Interviewer: The site includes a leucine just after the target's opening methionine. The target is FabZ, a bacterial 3-hydroxyacyl-[acyl-carrier-protein] dehydratase: MLDVKQIQKLLPHRYPFLLVDRVLEVTADSITAIKNVTVNEEFFNGHFPNQPIMPGVLQIEALAQVAGIYALSQPAAPQDVTTLFAGVDGVKWKKPVLPGDQLKLTVKIVKMRNPLIICQGTASVNEETVCEVAEMKMMILKQP

The binder is a nanobody, numbered sequentially along its chain, and starts as: EVQLVESGGGLVQAGGSLRLSCVASGITLDDDYIAWYRQPPGNERDWVATIFMSATFYADSVKGRFTVSRDNAKNTLYLQMNSLEPEDTATYYCWDRFNGIWGQGTLVTVSS

Predicted starting complex, target first:
């Protein structure tokens, strides 16, 4: 299990935009991590007053950050780089994500050829799918 | 104090085998990011193999011949090197990514 200090050595993201709390497992073609969605999340200030619901787009972002941990951990990965979205396809949100939920974030690597990463993502709460992403395309870019 | 100490190097005949050890102190190797690098005489350090959680990765030049493994009870990383070739002659180093430390190295010489 990786903690947030170890994650921060792999990802450039920081508060309030770092959306991964722990990495549970890394295999040859997959990575599994978690995000605890608490009452204290900054995005609940605006989304929505009197009804806190995690924005669906931030679930995609969390999955992309998990993919980024895998990509930036590769032995050949350049230093001082980040990942940016190049395309996202086949997104479905099945249930709202609320304060108190723990997201289990699972990314399957389909193809990785520097600078391109193609992967699939699933977010679940209590083993029920809340978000699916059929295809995420990301590019590795040098950090300014 | 964090240290990595490699051992197990020596002279071996081509086609032979060696097992290198990297013993960690001051840290635990559980779920860590640890790699083997090698520096052939007069050359830069080259990546050999990595173990990161349940994943292992290998340079193309050693794939199928070398195996990286971890014994958490002994806090030790291993590199099993089989079917050694003269091109494998190098000083072998272990590297801990999260702590940013290198071992001092162990020399492997493969004779024809």
């Amino acid at each position: 299990m990786l903690d947030v200090k170890q994650i921060q050595k792999l990802l450039p993201h920081r508060y309030p935009f770092l959306l991964v709390d722990r990495v549970l497992e890394v295999t040859a073609d997959s990575i599994t991590a978690i995000k605890n969605v608490t009452v204290n999340e900054e995005f609940f200030n605006g989304h929505f007053p009197n009804q806190p619901i995690m924005p669906g787009v931030l679930q995609i972002e969390a999955l992309a950050q998990v993919a980024g941990i895998y990509a930036l951990s590769q032995p050949a990965a350049p230093q001082d780089v980040t990942t940016l979205f190049a395309g996202v396809d086949g997104v479905k949100w099945k249930k709202p994500v609320l304060p108190g939920d723990q997201l289990k974030l699972t990314v399957k690597i389909v193809k990785m050829r520097n600078p391109l990463i193609i992967c699939q993502g699933t977010a679940s709460v209590n083993e029920e799918t809340v978000c699916e992403v059929a295809e995420m395309k990301m590019m590795i870019l040098k950090q300014p | 104090e964090v240290q990595l100490v490699e051992s197990g190097g020596g002279l071996v005949q081509a086609g032979g085998s060696l097992r290198l050890s990297c013993v960690a102190s001051g840290i635990t190797l559980d779920d860590d990011y640890i790699a083997w690098y090698r520096q052939p005489p007069g050359n830069e350090r080259d990546w050999v193999a990595t173990i990161f959680m349940s994943a292992t990765f290998y340079a193309d030049s050693v794939k199928g011949r070398f195996t990286v493994s971890r014994d958490n009870a002994k806090n030790t990383l291993y590199l099993q090197m089989n079917s050694l070739e003269p091109e494998d002659t190098a000083t072998y180093y272990c590297w801990d990514r999260f702590n940013g430390i290198w071992g001092q190295g162990t020399l492997v010489t493969v004779s024809s």

How do they meet?

Designer: That leucine, Leu2, touches the binder's Phe52 and Met53 in CDR2 and Phe98 in CDR3. CDR2 also hydrogen-bonds to the strand carrying the target's Val26. All structures and binding changes here are computed, not measured.

Interviewer: Is Y33Q/M53L a predicted upgrade or downgrade?

Designer: A large downgrade. The binder's Tyr33, in CDR1, rests on the target's Ser73 and hydrogen-bonds to its backbone. Glutamine lacks that broad ring, but with no reliable placement for this candidate, the cause is uncertain.

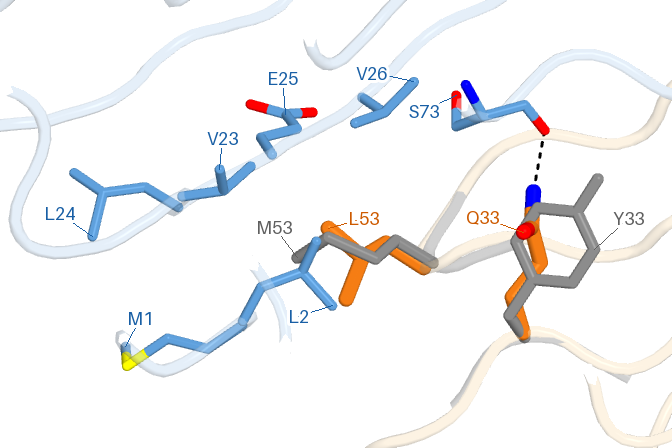
Y33Q/M53L near the target's Leu2, Val26 and Ser73, with old side chains gray, new ones orange and target residues blue. Dashes in these pictures mark polar contacts in a single prediction; the description keeps to bonds found in a majority of the models.

Interviewer: What's the likely effect of M53L/F57W?

Designer: A predicted gain, making this the incumbent, our best so far. Leu53 covers less than methionine but keeps the target's Leu2, Glu25 and Val26. Trp57, also in CDR2, offers a larger ring to the target's Gln74 and Pro75, and the binder's Asp31 gains a backbone hydrogen bond to Gln6. Neither swap earns sole credit.

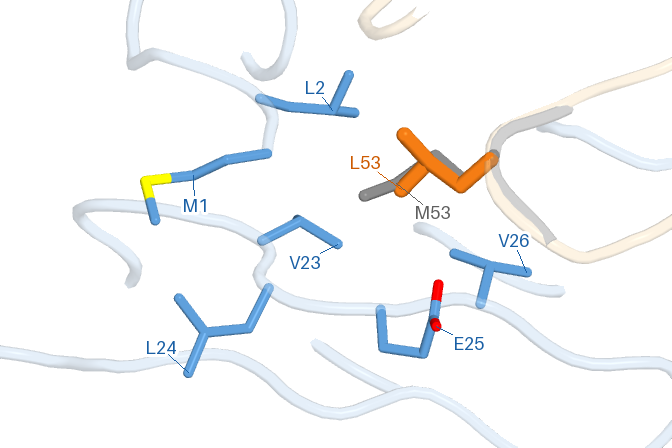
M53L beside the target's Leu2, Glu25 and Val26.

Interviewer: Is D31N/T50A modelled as stronger or weaker than the incumbent?

Designer: Much weaker. In CDR1, Asn31 keeps aspartate's hydrogen bonds to the target's Met1 and Gln6 but stops nestling against Met1. Position 50 only grazes the target's Pro75 either way, so the contacts hardly explain the drop.

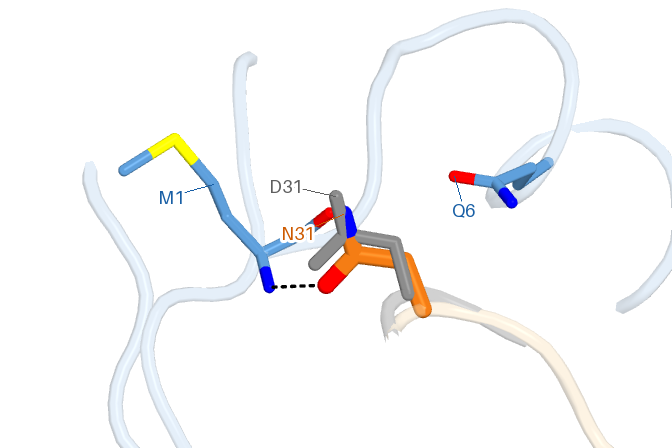
D31N beside the target's Met1 and Gln6.

Interviewer: Imagine the incumbent with only L53M/W57Y. How would affinity compare?

Designer: Roughly unchanged in the prediction, so the incumbent stays. Met53 touches what leucine did. Tyr57 still lies against the target's Gln74 and Pro75 and adds a hydrogen bond to Gln74, while the bond to Gln6 disappears. These similar side chains seem to trade evenly.

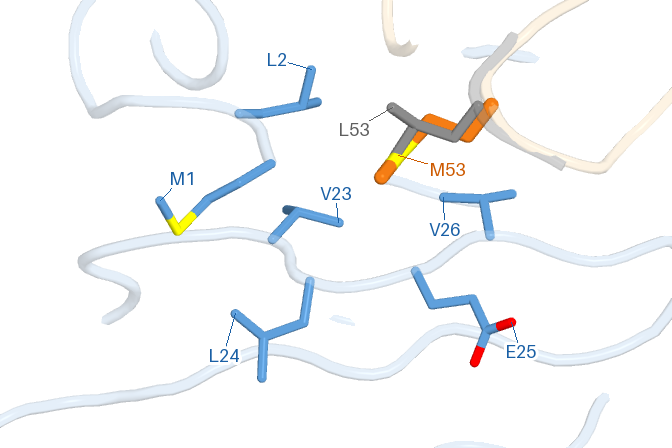
L53M beside the target's Leu2, Glu25 and Val26.

Interviewer: Which way does L53Y/S54D push predicted binding?

Designer: Sharply downward. Tyr53 adds hydrogen bonds to the target's backbone, but Asp54 replaces serine's hydrogen bond to the target's Glu25 with a nearby like charge. The binder's Ala55 also loses its hold on Val26. Repulsion or crowding may be disturbing the strand pairing.

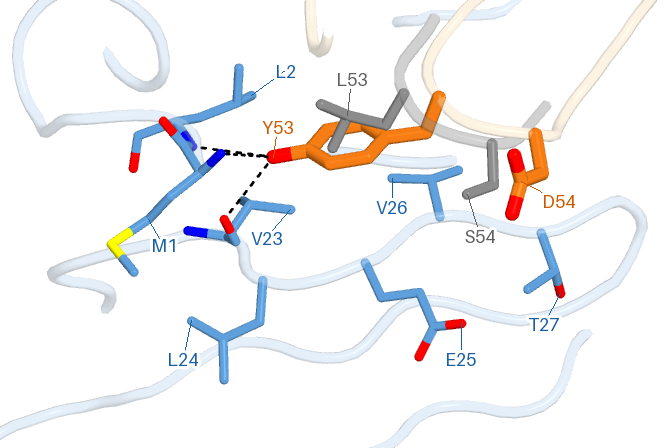
L53Y/S54D along the target's Val23 to Thr27.

Interviewer: D31N/Y33M: upgrade or downgrade?

Designer: A steep predicted downgrade, with no dependable arrangement of the pair. Methionine lacks the hydroxyl Tyr33 offers the target's Ser73, a plausible cost, though Asn31 cannot be cleared here.

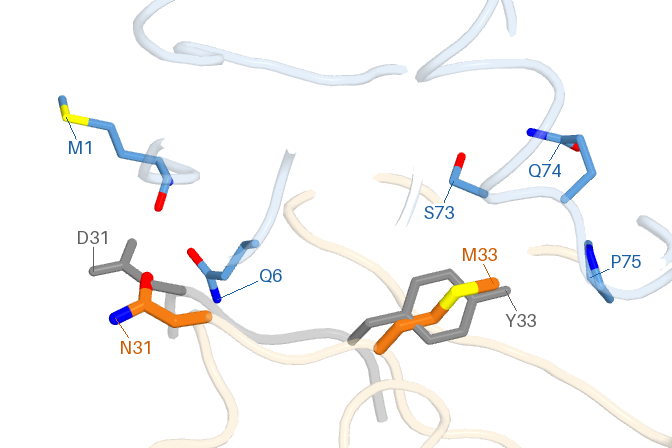
D31N/Y33M near the target's Met1, Gln6 and Ser73.

Interviewer: What should we expect from S54K/W57E?

Designer: A large predicted loss, and the binder's position becomes unclear. Lys54 might seem to suit the target's Glu25, but Glu57 puts a charge where a ring covered Pro75, which may outweigh any attraction.

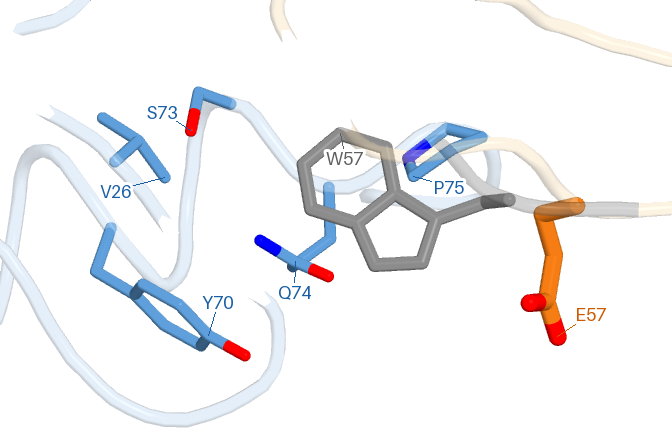
W57E near the target's Tyr70, Gln74 and Pro75.

Interviewer: Stronger or weaker with F98Y/N99G?

Designer: Far weaker, by prediction, with no trustworthy geometry. The binder's Phe98 sits among the target's Leu2, Gln6, Lys9 and Leu10, where a hydroxyl could be awkward to bury. Replacing Asn99, which only brushes Lys9, with glycine might also loosen CDR3.

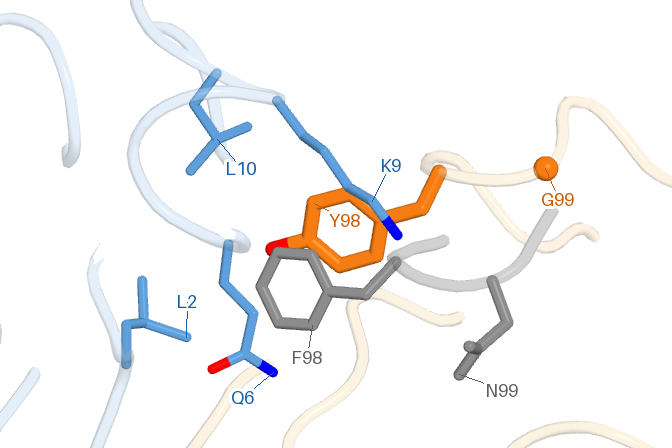
F98Y/N99G near the target's Leu2, Gln6, Lys9 and Leu10.

Interviewer: Suppose only L53N/F98Y changes. How does affinity compare?

Designer: It is expected to be much lower, and the docking is again unresolved. Both swaps bring polar groups toward the target's Leu2. Tyr98 has now featured in repeated losses, though never alone.

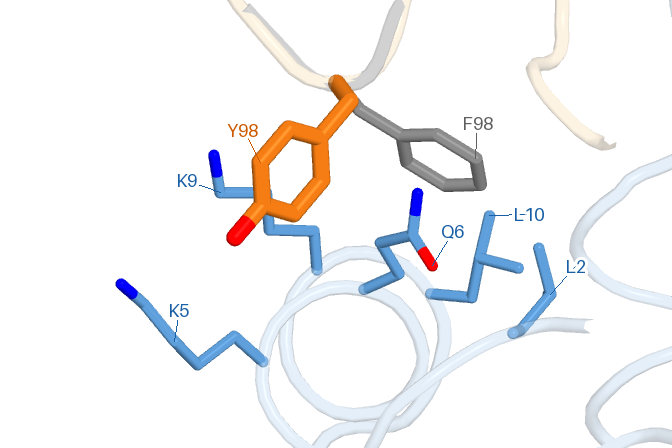
F98Y, laid onto the earlier design's pose, near the target's Leu2, Lys9 and Leu10.

Interviewer: Where does D30V/D31N move binding?

Designer: Upward in the model, giving a new incumbent. Position 30 in CDR1 has no lasting target contact before or after, and Asn31 keeps the bonds to the target's Met1 and Gln6. Shedding negative charge may help, but the contacts don't say. Asn31 is evidently tolerable, which casts suspicion on the earlier T50A and Y33M.

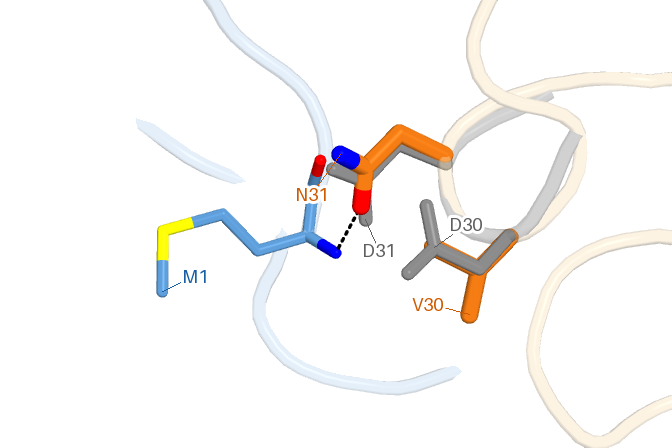
D30V/D31N near the target's Met1.

Interviewer: Is Y33W/L53K an upgrade or a downgrade?

Designer: A major predicted downgrade, without a credible bound arrangement. Tryptophan is bulkier than Tyr33 and lacks its hydroxyl, while Lys53 brings charge toward the target's nonpolar Leu2 and Val26. Either could hurt.

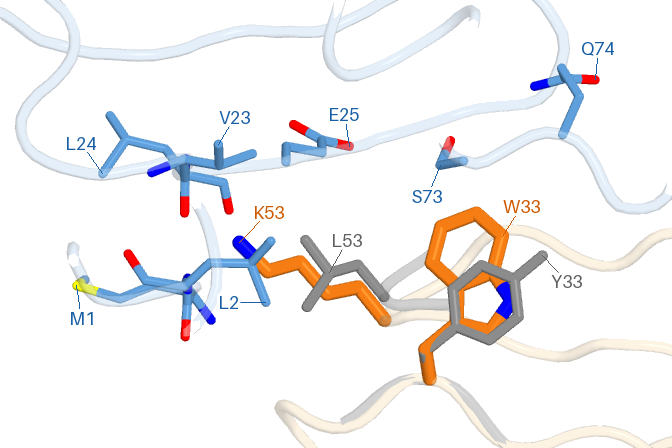
Y33W/L53K, laid onto the earlier design's pose, near the target's Leu2, Glu25 and Ser73.

Interviewer: What's the likely result of L53T/R97K?

Designer: A heavy predicted loss. Thr53 hydrogen-bonds to the backbone of the target's Val26 but gives up leucine's packing. In CDR3, Lys97 still touches the target's Leu10 but loses arginine's bonds to the Leu72 and Ser73 backbone. Arginine's forked tip probably suits that helix end better.

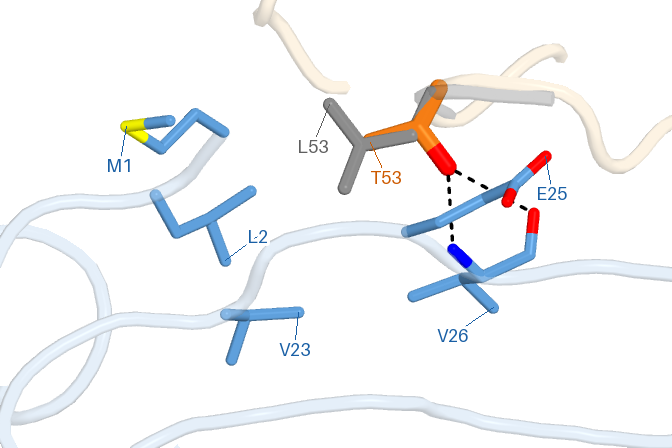
L53T beside the target's Leu2, Glu25 and Val26.

Interviewer: Does Y33W/F52Y make a stronger binder or a weaker one?

Designer: A much weaker one, as computed, and its placement is doubtful. Both swaps enlarge rings that touch the target's Ser73, so crowding is possible, as is a buried hydroxyl near Leu2 and Val26.

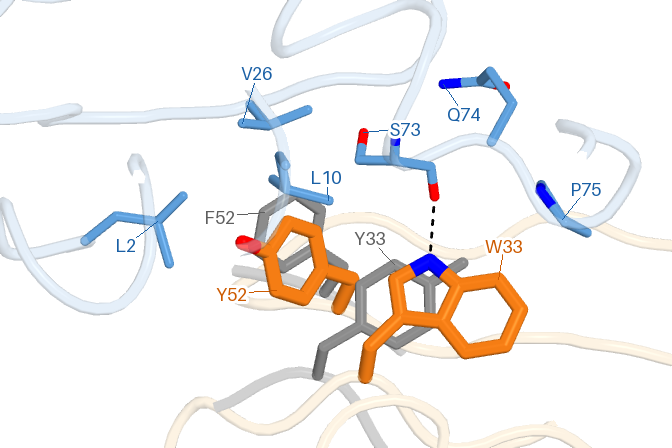
Y33W/F52Y near the target's Leu2, Val26 and Ser73.

Interviewer: Picture the incumbent with F52W/L53T. What becomes of affinity?

Designer: Predicted affinity falls a long way, and no clear complex emerges. Trp52 may be too big for the space between the target's Leu2, Val26 and Ser73, though Thr53 also appeared in an earlier loss.

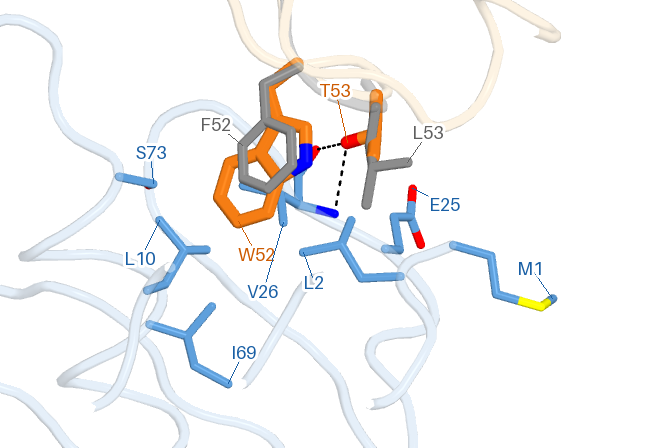
F52W/L53T near the target's Leu2, Val26 and Ser73.

Interviewer: In which direction does F52N/S54D take binding?

Designer: Far downward in the prediction, with the fit left uncertain. Asn52 puts a polar amide where phenylalanine met the target's Leu2 and Val26, and Asp54 could again repel Glu25.

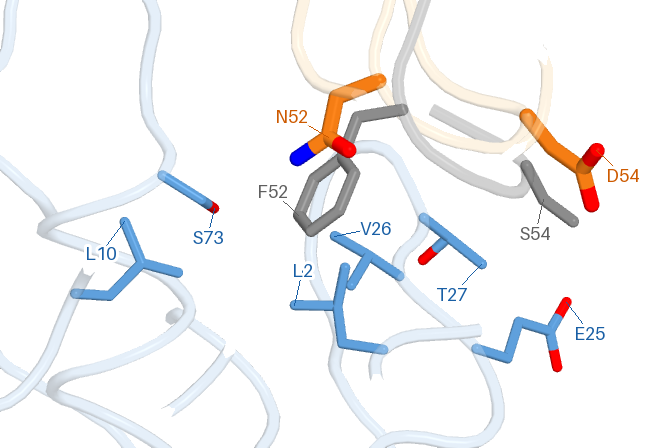
F52N/S54D near the target's Leu2, Glu25 and Val26.

Interviewer: And F52L/T56I, upgrade or downgrade?

Designer: A predicted upgrade, and it becomes the incumbent. Leu52 keeps the target's Leu2 and Val26 while releasing Ser73, and the binder's Thr50 settles against Pro75. A smaller nonpolar side chain may fit better. Position 56 makes no steady contact as either residue, but isoleucine could help indirectly.

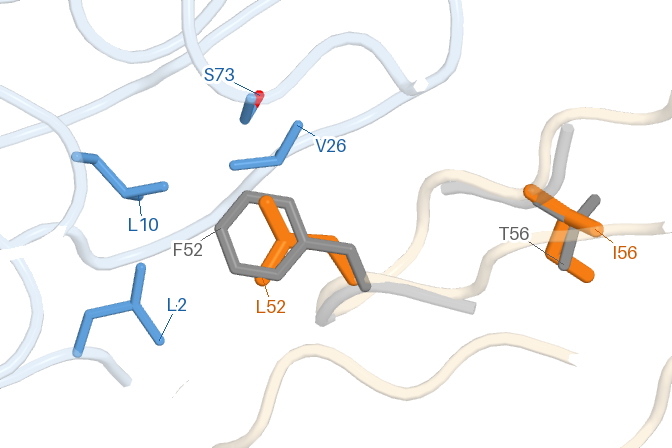
F52L/T56I near the target's Leu2, Val26 and Ser73.

Interviewer: Which design is best overall?

Designer: That one, carrying D30V/D31N/F52L/M53L/T56I/F57W. It has a confidently modelled interface and is predicted to bind far better than the start: EVQLVESGGGLVQAGGSLRLSCVASGITLVNDYIAWYRQPPGNERDWVATILLSAIWYADSVKGRFTVSRDNAKNTLYLQMNSLEPEDTATYYCWDRFNGIWGQGTLVTVSS

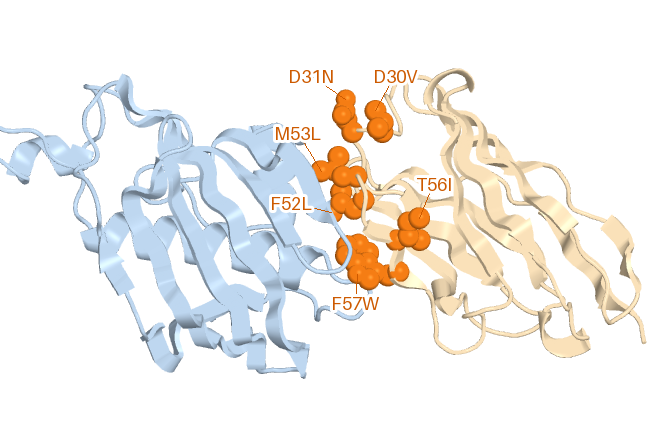
The final complex, with the target pale blue, the binder pale orange and side chains that differ from the start as orange spheres.

Interviewer: So what does this target want from a binder?

Designer: The predictions favor nonpolar side chains around the target's Leu2: leucine at binder position 52, leucine or methionine at 53, and Phe98. The binder's Ser54 and Ala55 pair with Val26's backbone. An aromatic at 57 covers Pro75, alongside Trp47 and Thr50. Asn31, Tyr33 and Arg97 supply hydrogen bonds to the target's backbone at Met1, Ser73 and Leu72, respectively.

Since the swaps come in pairs, the cautions are inferences. Avoid extra bulk at 52, polar groups at 52, 53 or 98, charge at 54 or 57, and replacing Tyr33, Thr50 or Arg97.